# Nanobody variants against the Nostoc glycine cleavage H protein

The target is the H protein of the glycine cleavage system from Nostoc sp. Its binding site is mostly β-strand, with adjoining loops and a short stretch of helix, and mixes hydrophobic side chains with glutamates. All structures and changes in binding described here come from computation, not measurement.

Target sequence: MSSFEYPQDLRYLDTHEYVRLDGEIATIGITEFAVDQLGDVVFLELPDIGDLLTKGDTFGSIESVKAVENLNAPITGTVVERNEILVESPEAVADDPYGEGWFLKVRVNDPDEVNDALTADEYRAEVEGE

Starting nanobody: QVQLQESGGGLVQPGSSLRLSCAASGFTFSDYIMHWVRQAPGKGPEWVSIIAPDPRRKNYATSVKGRFSISRDNPSKTLYLQMNSLRPEDSAVYYCARDILIPGSHFYLRSMDYRGQGTQVTVSS

Predicted complex (target, then binder):
């Protein structure tokens, strides 16, 4: 039984990326559940400002002492901010995955793309139901 | 055959520094992520540090960050651990390990490939 948080203002992929959409800007990160599964994060590979994310494609990777996982884009858009503090100290994602632990901010092409991603209730059912 | 040989340990006082070396042979050293792991008596292995083939990509366990520095010299096939401001809790046998990735269902799993006897570090007042 998990006590993880699943913020209701986010949309989620079954690969554990989240997206928070504020107008034209999407904030992307990974969930508290994903951080717990990974353990000690050691490397975070992210695209540069100006790079294009395409929905469904891998945009980066996250590595822990235990595992290496690809990061999948929940939406299509251009990177406008990159969390450099987190790239330099990726273990800090565990402190605040939904707040200070964000990865990218992306200017979205089509905000309606987020509707294909899971709601908080759907994501919780996916990870807790197996 | 894959060989890893650790050296550079010793008995030192708290606050001292040591530099550990790991000599590699029998594989393409420059292709592999490498680790330092330590084991104190009666405890399980504790991961210490990781370094990629690109030596700018590296990280540390929280307990040693700011005090230890990992580096590698790919031409000489040697991995290093500079240990500064040593504390009694750093006392352990230190091993280097080659990183092996094993495919899993959704991701790759890391497996540590130990080959050496380790080098003893003892920090005693």

Numbering is sequential along each chain and follows no antibody scheme. The nanobody's CDR2 meets target V42, F43, E45, E63 and E91, while CDR3 runs along target residues E63 to E69. In the framework, W47 rests against target V42 and V65, and K65 pairs with target E91. Each mutant is compared with the parent sequence, the best design up to that point.

## 1. L109F/R110F

In CDR3, L109 only grazes target K66. Binder R110 forms a salt bridge with target E63, hydrogen-bonds to the backbones of S64 and K66, and lies against V65 and K66. With both edits, the nanobody is predicted to bind less strongly. No reliable complex emerges. Loss of the charge pair is a plausible cause, but the effects of the two edits cannot be separated.

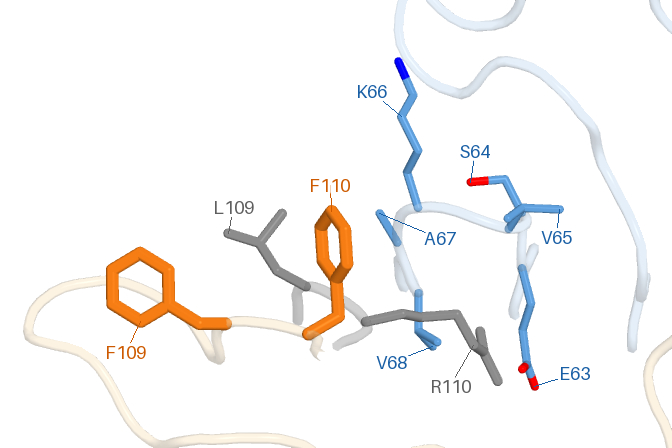
L109F/R110F is overlaid on the parent pose beside target residues E63 to V68, with old side chains in gray, new ones in orange and target residues in blue. These views use one predicted model apiece and draw its polar contacts as dashes; the text counts only contacts that most of the models share.

## 2. R57N

R57 in CDR2 lies against target F43 and forms salt bridges with E45 and E63. The prediction marks R57N as probably a worse binder. The mutant cannot be placed with confidence, but a short, neutral asparagine would presumably give up both charge pairs.

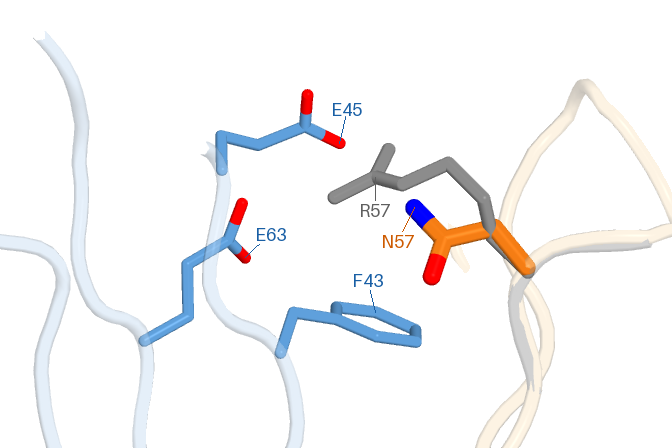
R57N is overlaid on the parent pose beside target F43, E45 and E63.

## 3. N59Y

N59 in CDR2 touches target V42 and hydrogen-bonds to its backbone and to target E91. Predicted affinity following N59Y turns out lower. The binding geometry is uncertain; a bulky ring may be unable to reproduce the hydrogen bonds of the small amide.

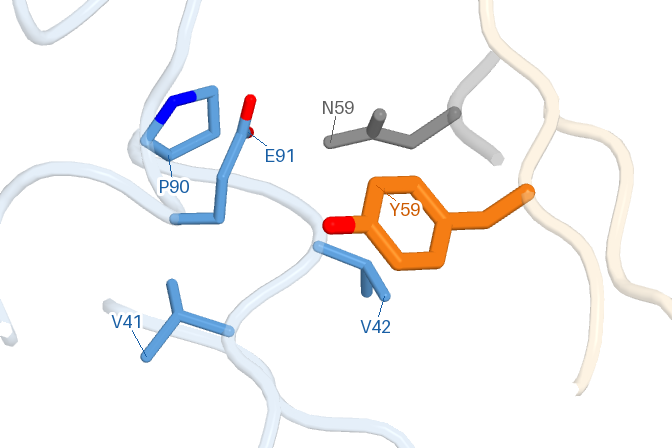
N59Y is shown with target V41, V42, P90 and E91.

## 4. F107Y

F107 in CDR3 rests on target A67 and E69. With F107Y, the nanobody is expected to bind more strongly, and the edit enters the parent sequence. Tyrosine keeps the contact with E69 but not with A67. Its hydroxyl may suit the polar surroundings, although no new hydrogen bond appears to explain the gain.

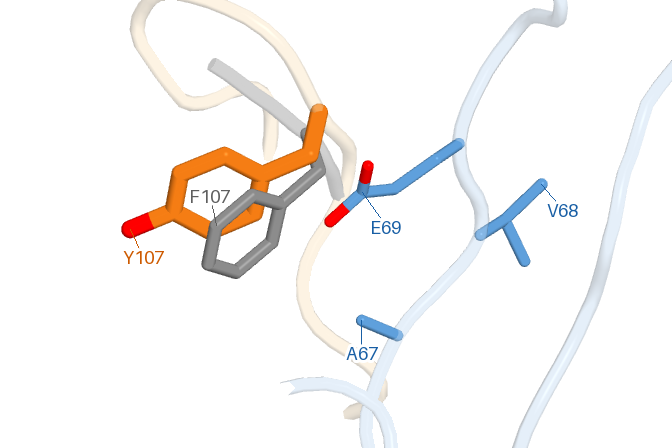
F107Y is shown with target A67, V68 and E69.

## 5. Y108W

Y108 in CDR3 shares a backbone hydrogen bond with target V68. Y108W is computed to be a much worse binder, and no dependable pose is found. Tryptophan has the same backbone groups, so the likely difficulty is that its larger ring disturbs the loop's fit against the target strand.

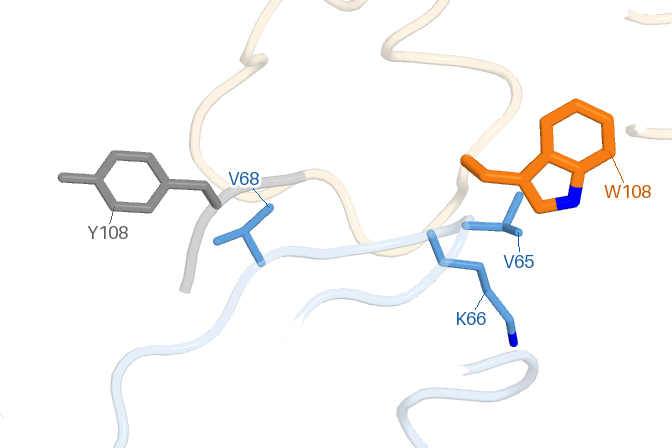
Y108W is overlaid on the parent pose beside target V65, K66 and V68.

## 6. I33V/S111V

I33 in CDR1 makes marginal contact with target F43 and E63, and S111 in CDR3 has no consistent partner on the target. Modelled affinity after I33V/S111V comes out higher, and both edits are carried forward. Neither valine touches the target steadily, so the contacts leave the gain unexplained, and neither edit can be credited alone.

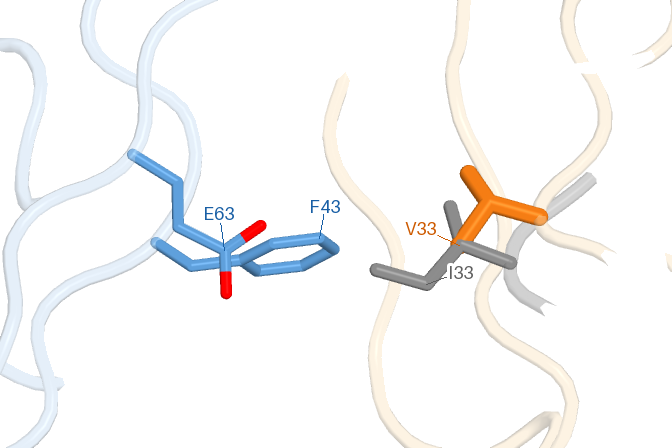
I33V is shown with target F43 and E63.

## 7. N59R

Binder N59 links the backbone of target V42 to target E91 through hydrogen bonds. If it becomes arginine, the nanobody is predicted to bind far less strongly. The complex cannot be modelled reliably. Arginine could in principle pair with E91, but it is probably too long for a position so near the target backbone.

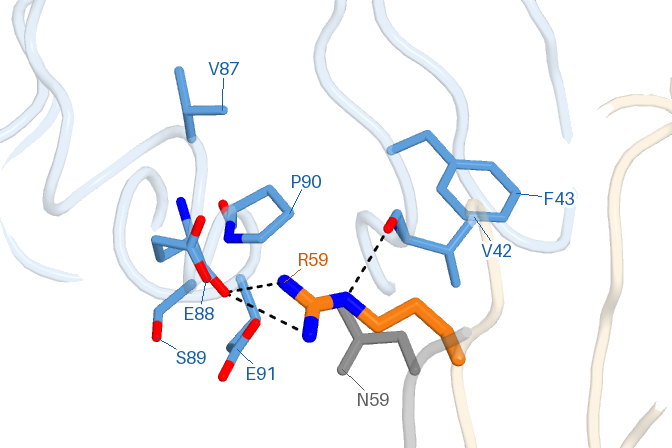
N59R is shown with target V42, F43 and V87 to E91.

## 8. I50L

I50 in CDR2 sits against the hydrophobic target pair V42 and F43. The calculation rates I50L as a probable loss in binding. Leucine touches both residues too, but binder N59 loses its hydrogen bond to target E91. Moving the side chain's branch point may shift the packing enough to disturb that nearby bond.

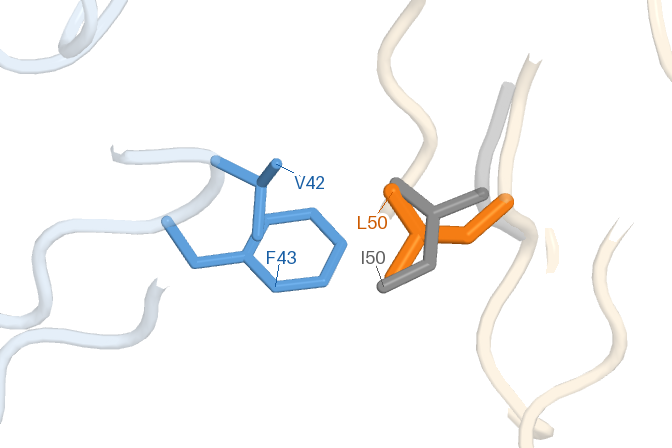
I50L is shown with target V42 and F43.

## 9. G104Q

G104 in CDR3 makes no lasting contact with the target. Computed affinity following G104Q is far higher, and the edit joins the parent sequence. Glutamine also has no steady partner, but binder Y107 now reaches target A67. Replacing a flexible glycine may favor the bound shape of the loop, although the contacts alone hardly account for so large a gain.

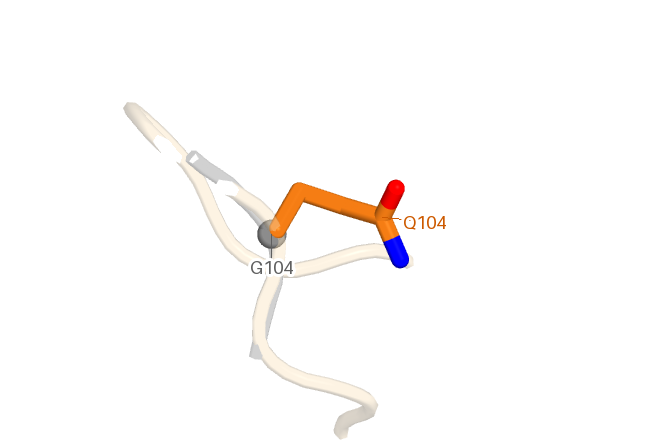
G104Q is shown with no target residue close enough to draw.

## 10. R110K

Binder R110 pairs with target E63 and contacts the stretch from S64 to K66. With lysine in its place, the nanobody is expected to bind more weakly. Lysine keeps the salt bridge and hydrogen bonds and also touches target A67 and V68. However, binder R57 loses its salt bridge to target E63, binder L101 and Y107 leave target V68 and A67, and binder D99 comes near the like-charged E63. Positive charge alone seems insufficient; arginine's broad guanidinium group may help organize the surrounding contacts.

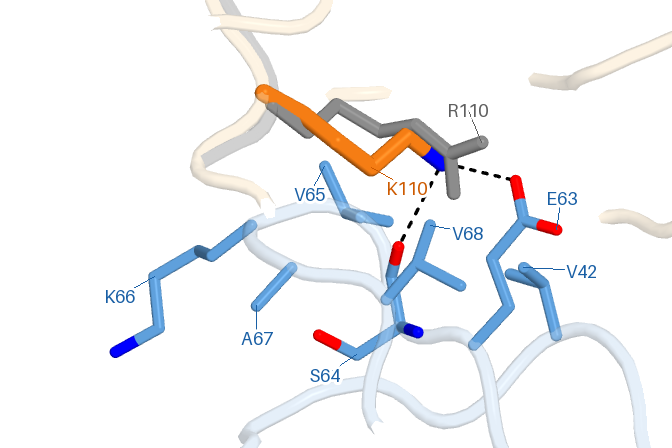
R110K is shown with target V42 and E63 to V68.

## 11. R57Y

Binder R57 contacts the ring of target F43 and the carboxylates of E45 and E63. R57Y is classed by the prediction as probably a poorer binder. Tyrosine stays against F43 but forms neither salt bridge, which suggests that aromatic packing cannot replace charge pairing here.

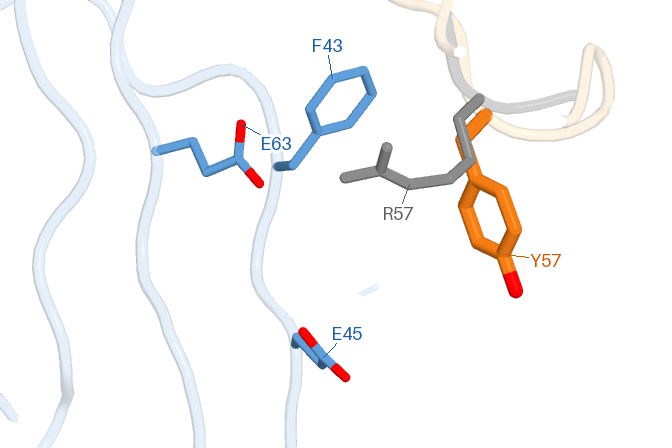
R57Y is shown with target F43, E45 and E63.

## 12. N59S

Binder N59 hydrogen-bonds to target E91 and the V42 backbone. Predicted affinity after N59S is lower. Serine still touches V42, but both hydrogen bonds disappear. Although small and polar, it is probably too short to span the two partners.

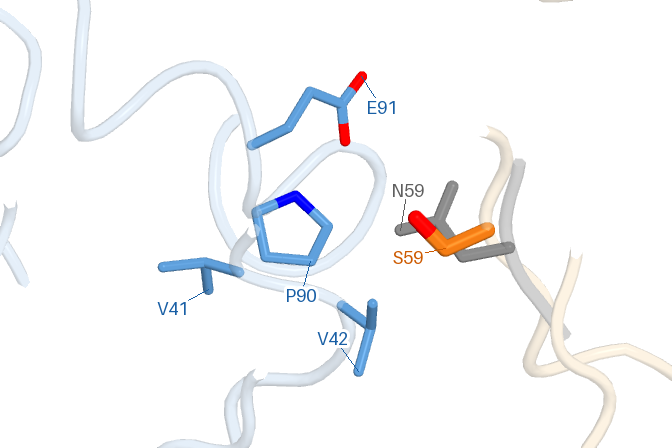
N59S is shown with target V41, V42, P90 and E91.

## 13. R110A

Binder R110 extends along target S64 to K66 and offsets the charge of E63. Cut back to alanine at this position, the nanobody is predicted to bind much more weakly. No trustworthy pose results, as might be expected when a methyl group replaces both a charge and a long packing surface.

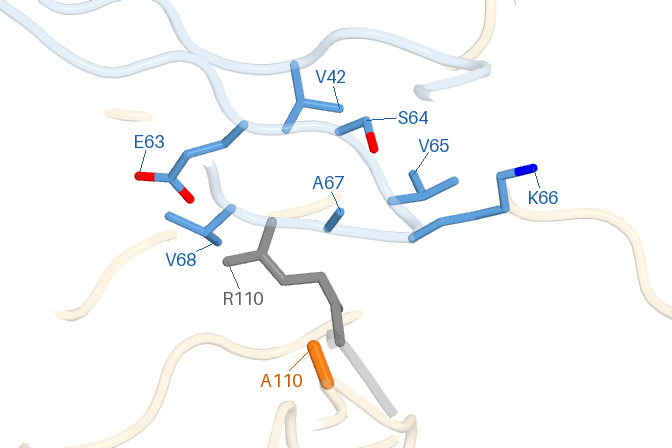
R110A is overlaid on the parent pose beside target V42 and E63 to V68.

## 14. N59Y

N59Y recurs, now in a parent sequence carrying I33V/G104Q/F107Y/S111V, where N59 still bonds to target V42 and E91. Modelled affinity turns out far lower. Tyrosine touches target V42, F43 and P90 and hydrogen-bonds to the V87 backbone. Both original hydrogen bonds are gone, however, as is the salt bridge from binder R57 to target E63. The new contacts apparently do not repay those they displace.

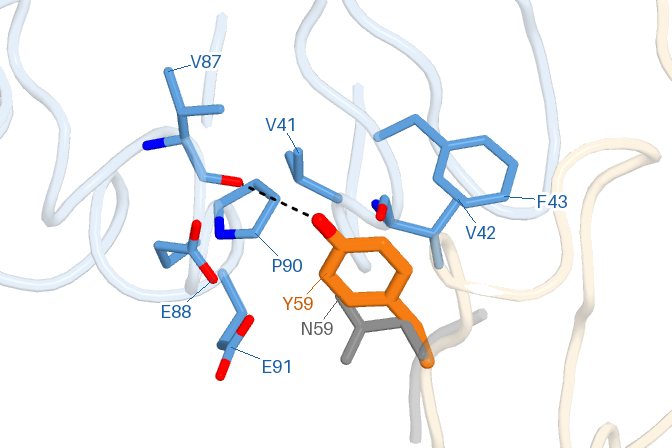
N59Y is shown with target V41 to F43, V87, E88, P90 and E91.

## 15. R110I

Binder R110 combines polar bonds to target E63 and S64 with packing against V65 and K66. The computed verdict on R110I is a much worse binder. Isoleucine packs broadly and keeps the backbone bond to K66, but loses the salt bridge and the S64 bond. As with lysine, binder D99 approaches target E63, and binder L101 and Y107 lose target V68 and A67. Hydrophobic bulk probably does little to ease the repulsion between the two acids.

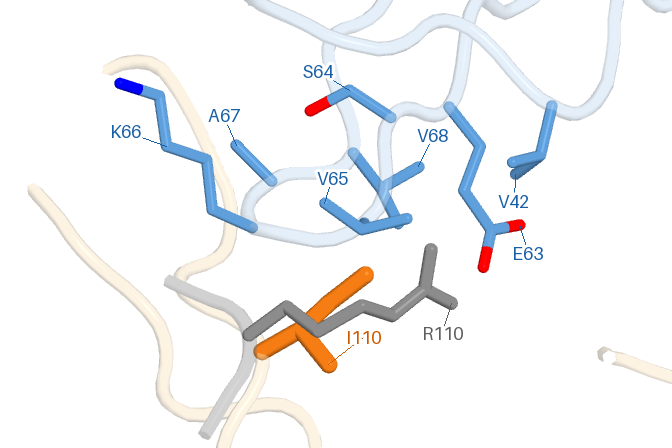
R110I is shown with target V42 and E63 to V68.

## 16. L101V

L101 in CDR3 leans on target V68. With L101V, the nanobody is expected to bind less tightly. Valine makes no steady target contact, presumably because it is too short. Binder Y108 now packs against V68, apparently without making up the loss.

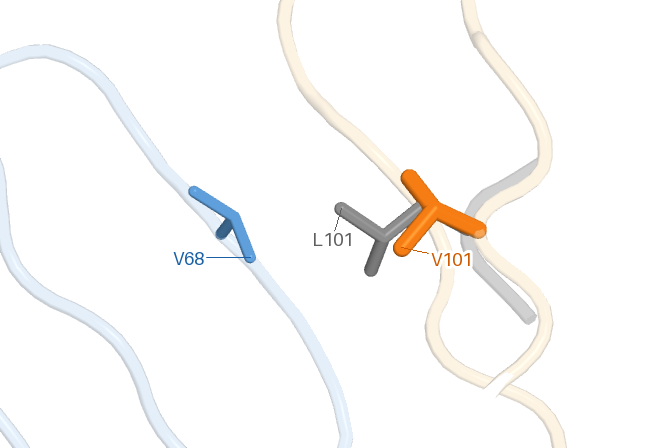
L101V is shown with target V68.

## 17. Y107M

Binder Y107 lies over target A67 and E69. Predicted affinity following Y107M is about unchanged, and the parent sequence keeps tyrosine. Methionine touches the same two residues, which suggests that a flexible side chain can stand in for the ring.

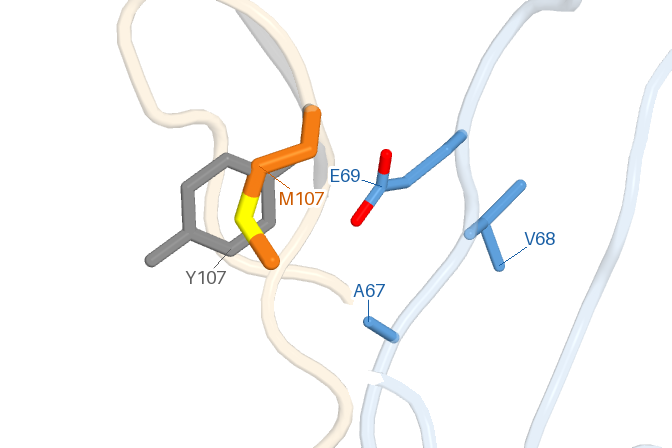
Y107M is shown with target A67, V68 and E69.

## 18. R57L

Binder R57 bridges target E45 and E63 while resting on F43. The prediction labels R57L as probably a weaker binder. Leucine retains only the F43 contact. As with asparagine and tyrosine, the missing positive charge is the likely cause.

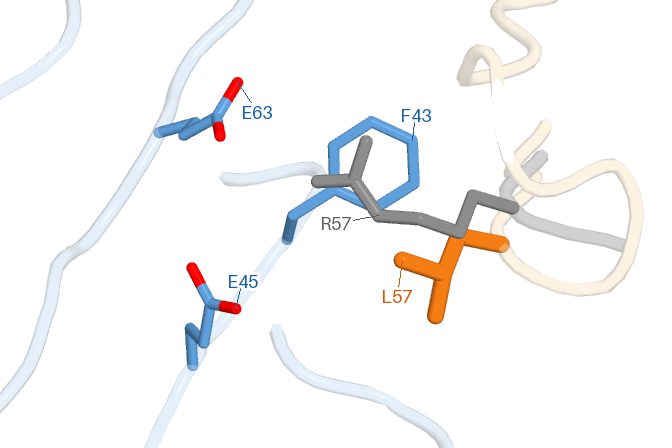
R57L is shown with target F43, E45 and E63.

## The best design and what the predictions favor

The best design carries I33V/G104Q/F107Y/S111V. It is predicted to bind far better than the starting nanobody, and its interface is modelled with moderate confidence.

Final sequence: QVQLQESGGGLVQPGSSLRLSCAASGFTFSDYVMHWVRQAPGKGPEWVSIIAPDPRRKNYATSVKGRFSISRDNPSKTLYLQMNSLRPEDSAVYYCARDILIPQSHYYLRVMDYRGQGTQVTVSS

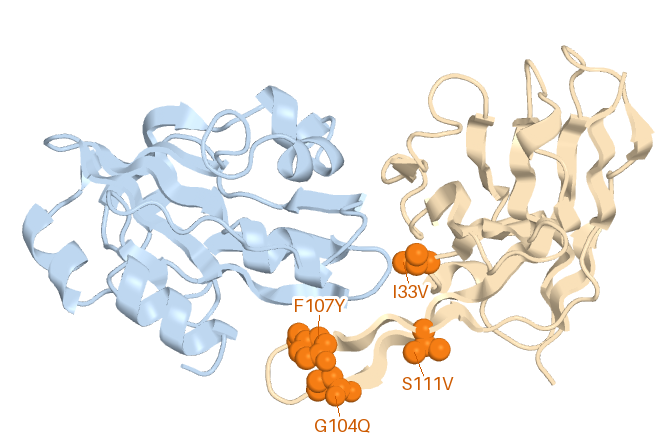
The whole final complex is shown with the target in pale blue, the binder in pale orange and the side chains that differ from the start as orange spheres.

The predictions favor arginine at binder positions 57 and 110, with R57 facing target E45 and both facing E63. Binder position 59 is best served by asparagine, whose compact amide appears to fit between the target's V42 backbone and E91. Binder I50 and L101 cover the hydrophobic target residues V42, F43 and V68, while binder Y108 and R110 hold CDR3 to the target through backbone hydrogen bonds. Framework W47 and K65 also make contact but are untested.

The predicted gains lie around this core: glutamine instead of glycine at binder position 104, tyrosine at 107 (where methionine does about as well), and valines at 33 and 111 taken together. The edits to avoid, on these predictions, are neutral residues at 57 or 110, larger or shorter side chains at 59, tryptophan at 108, and even the conservative-looking R110K, I50L and L101V.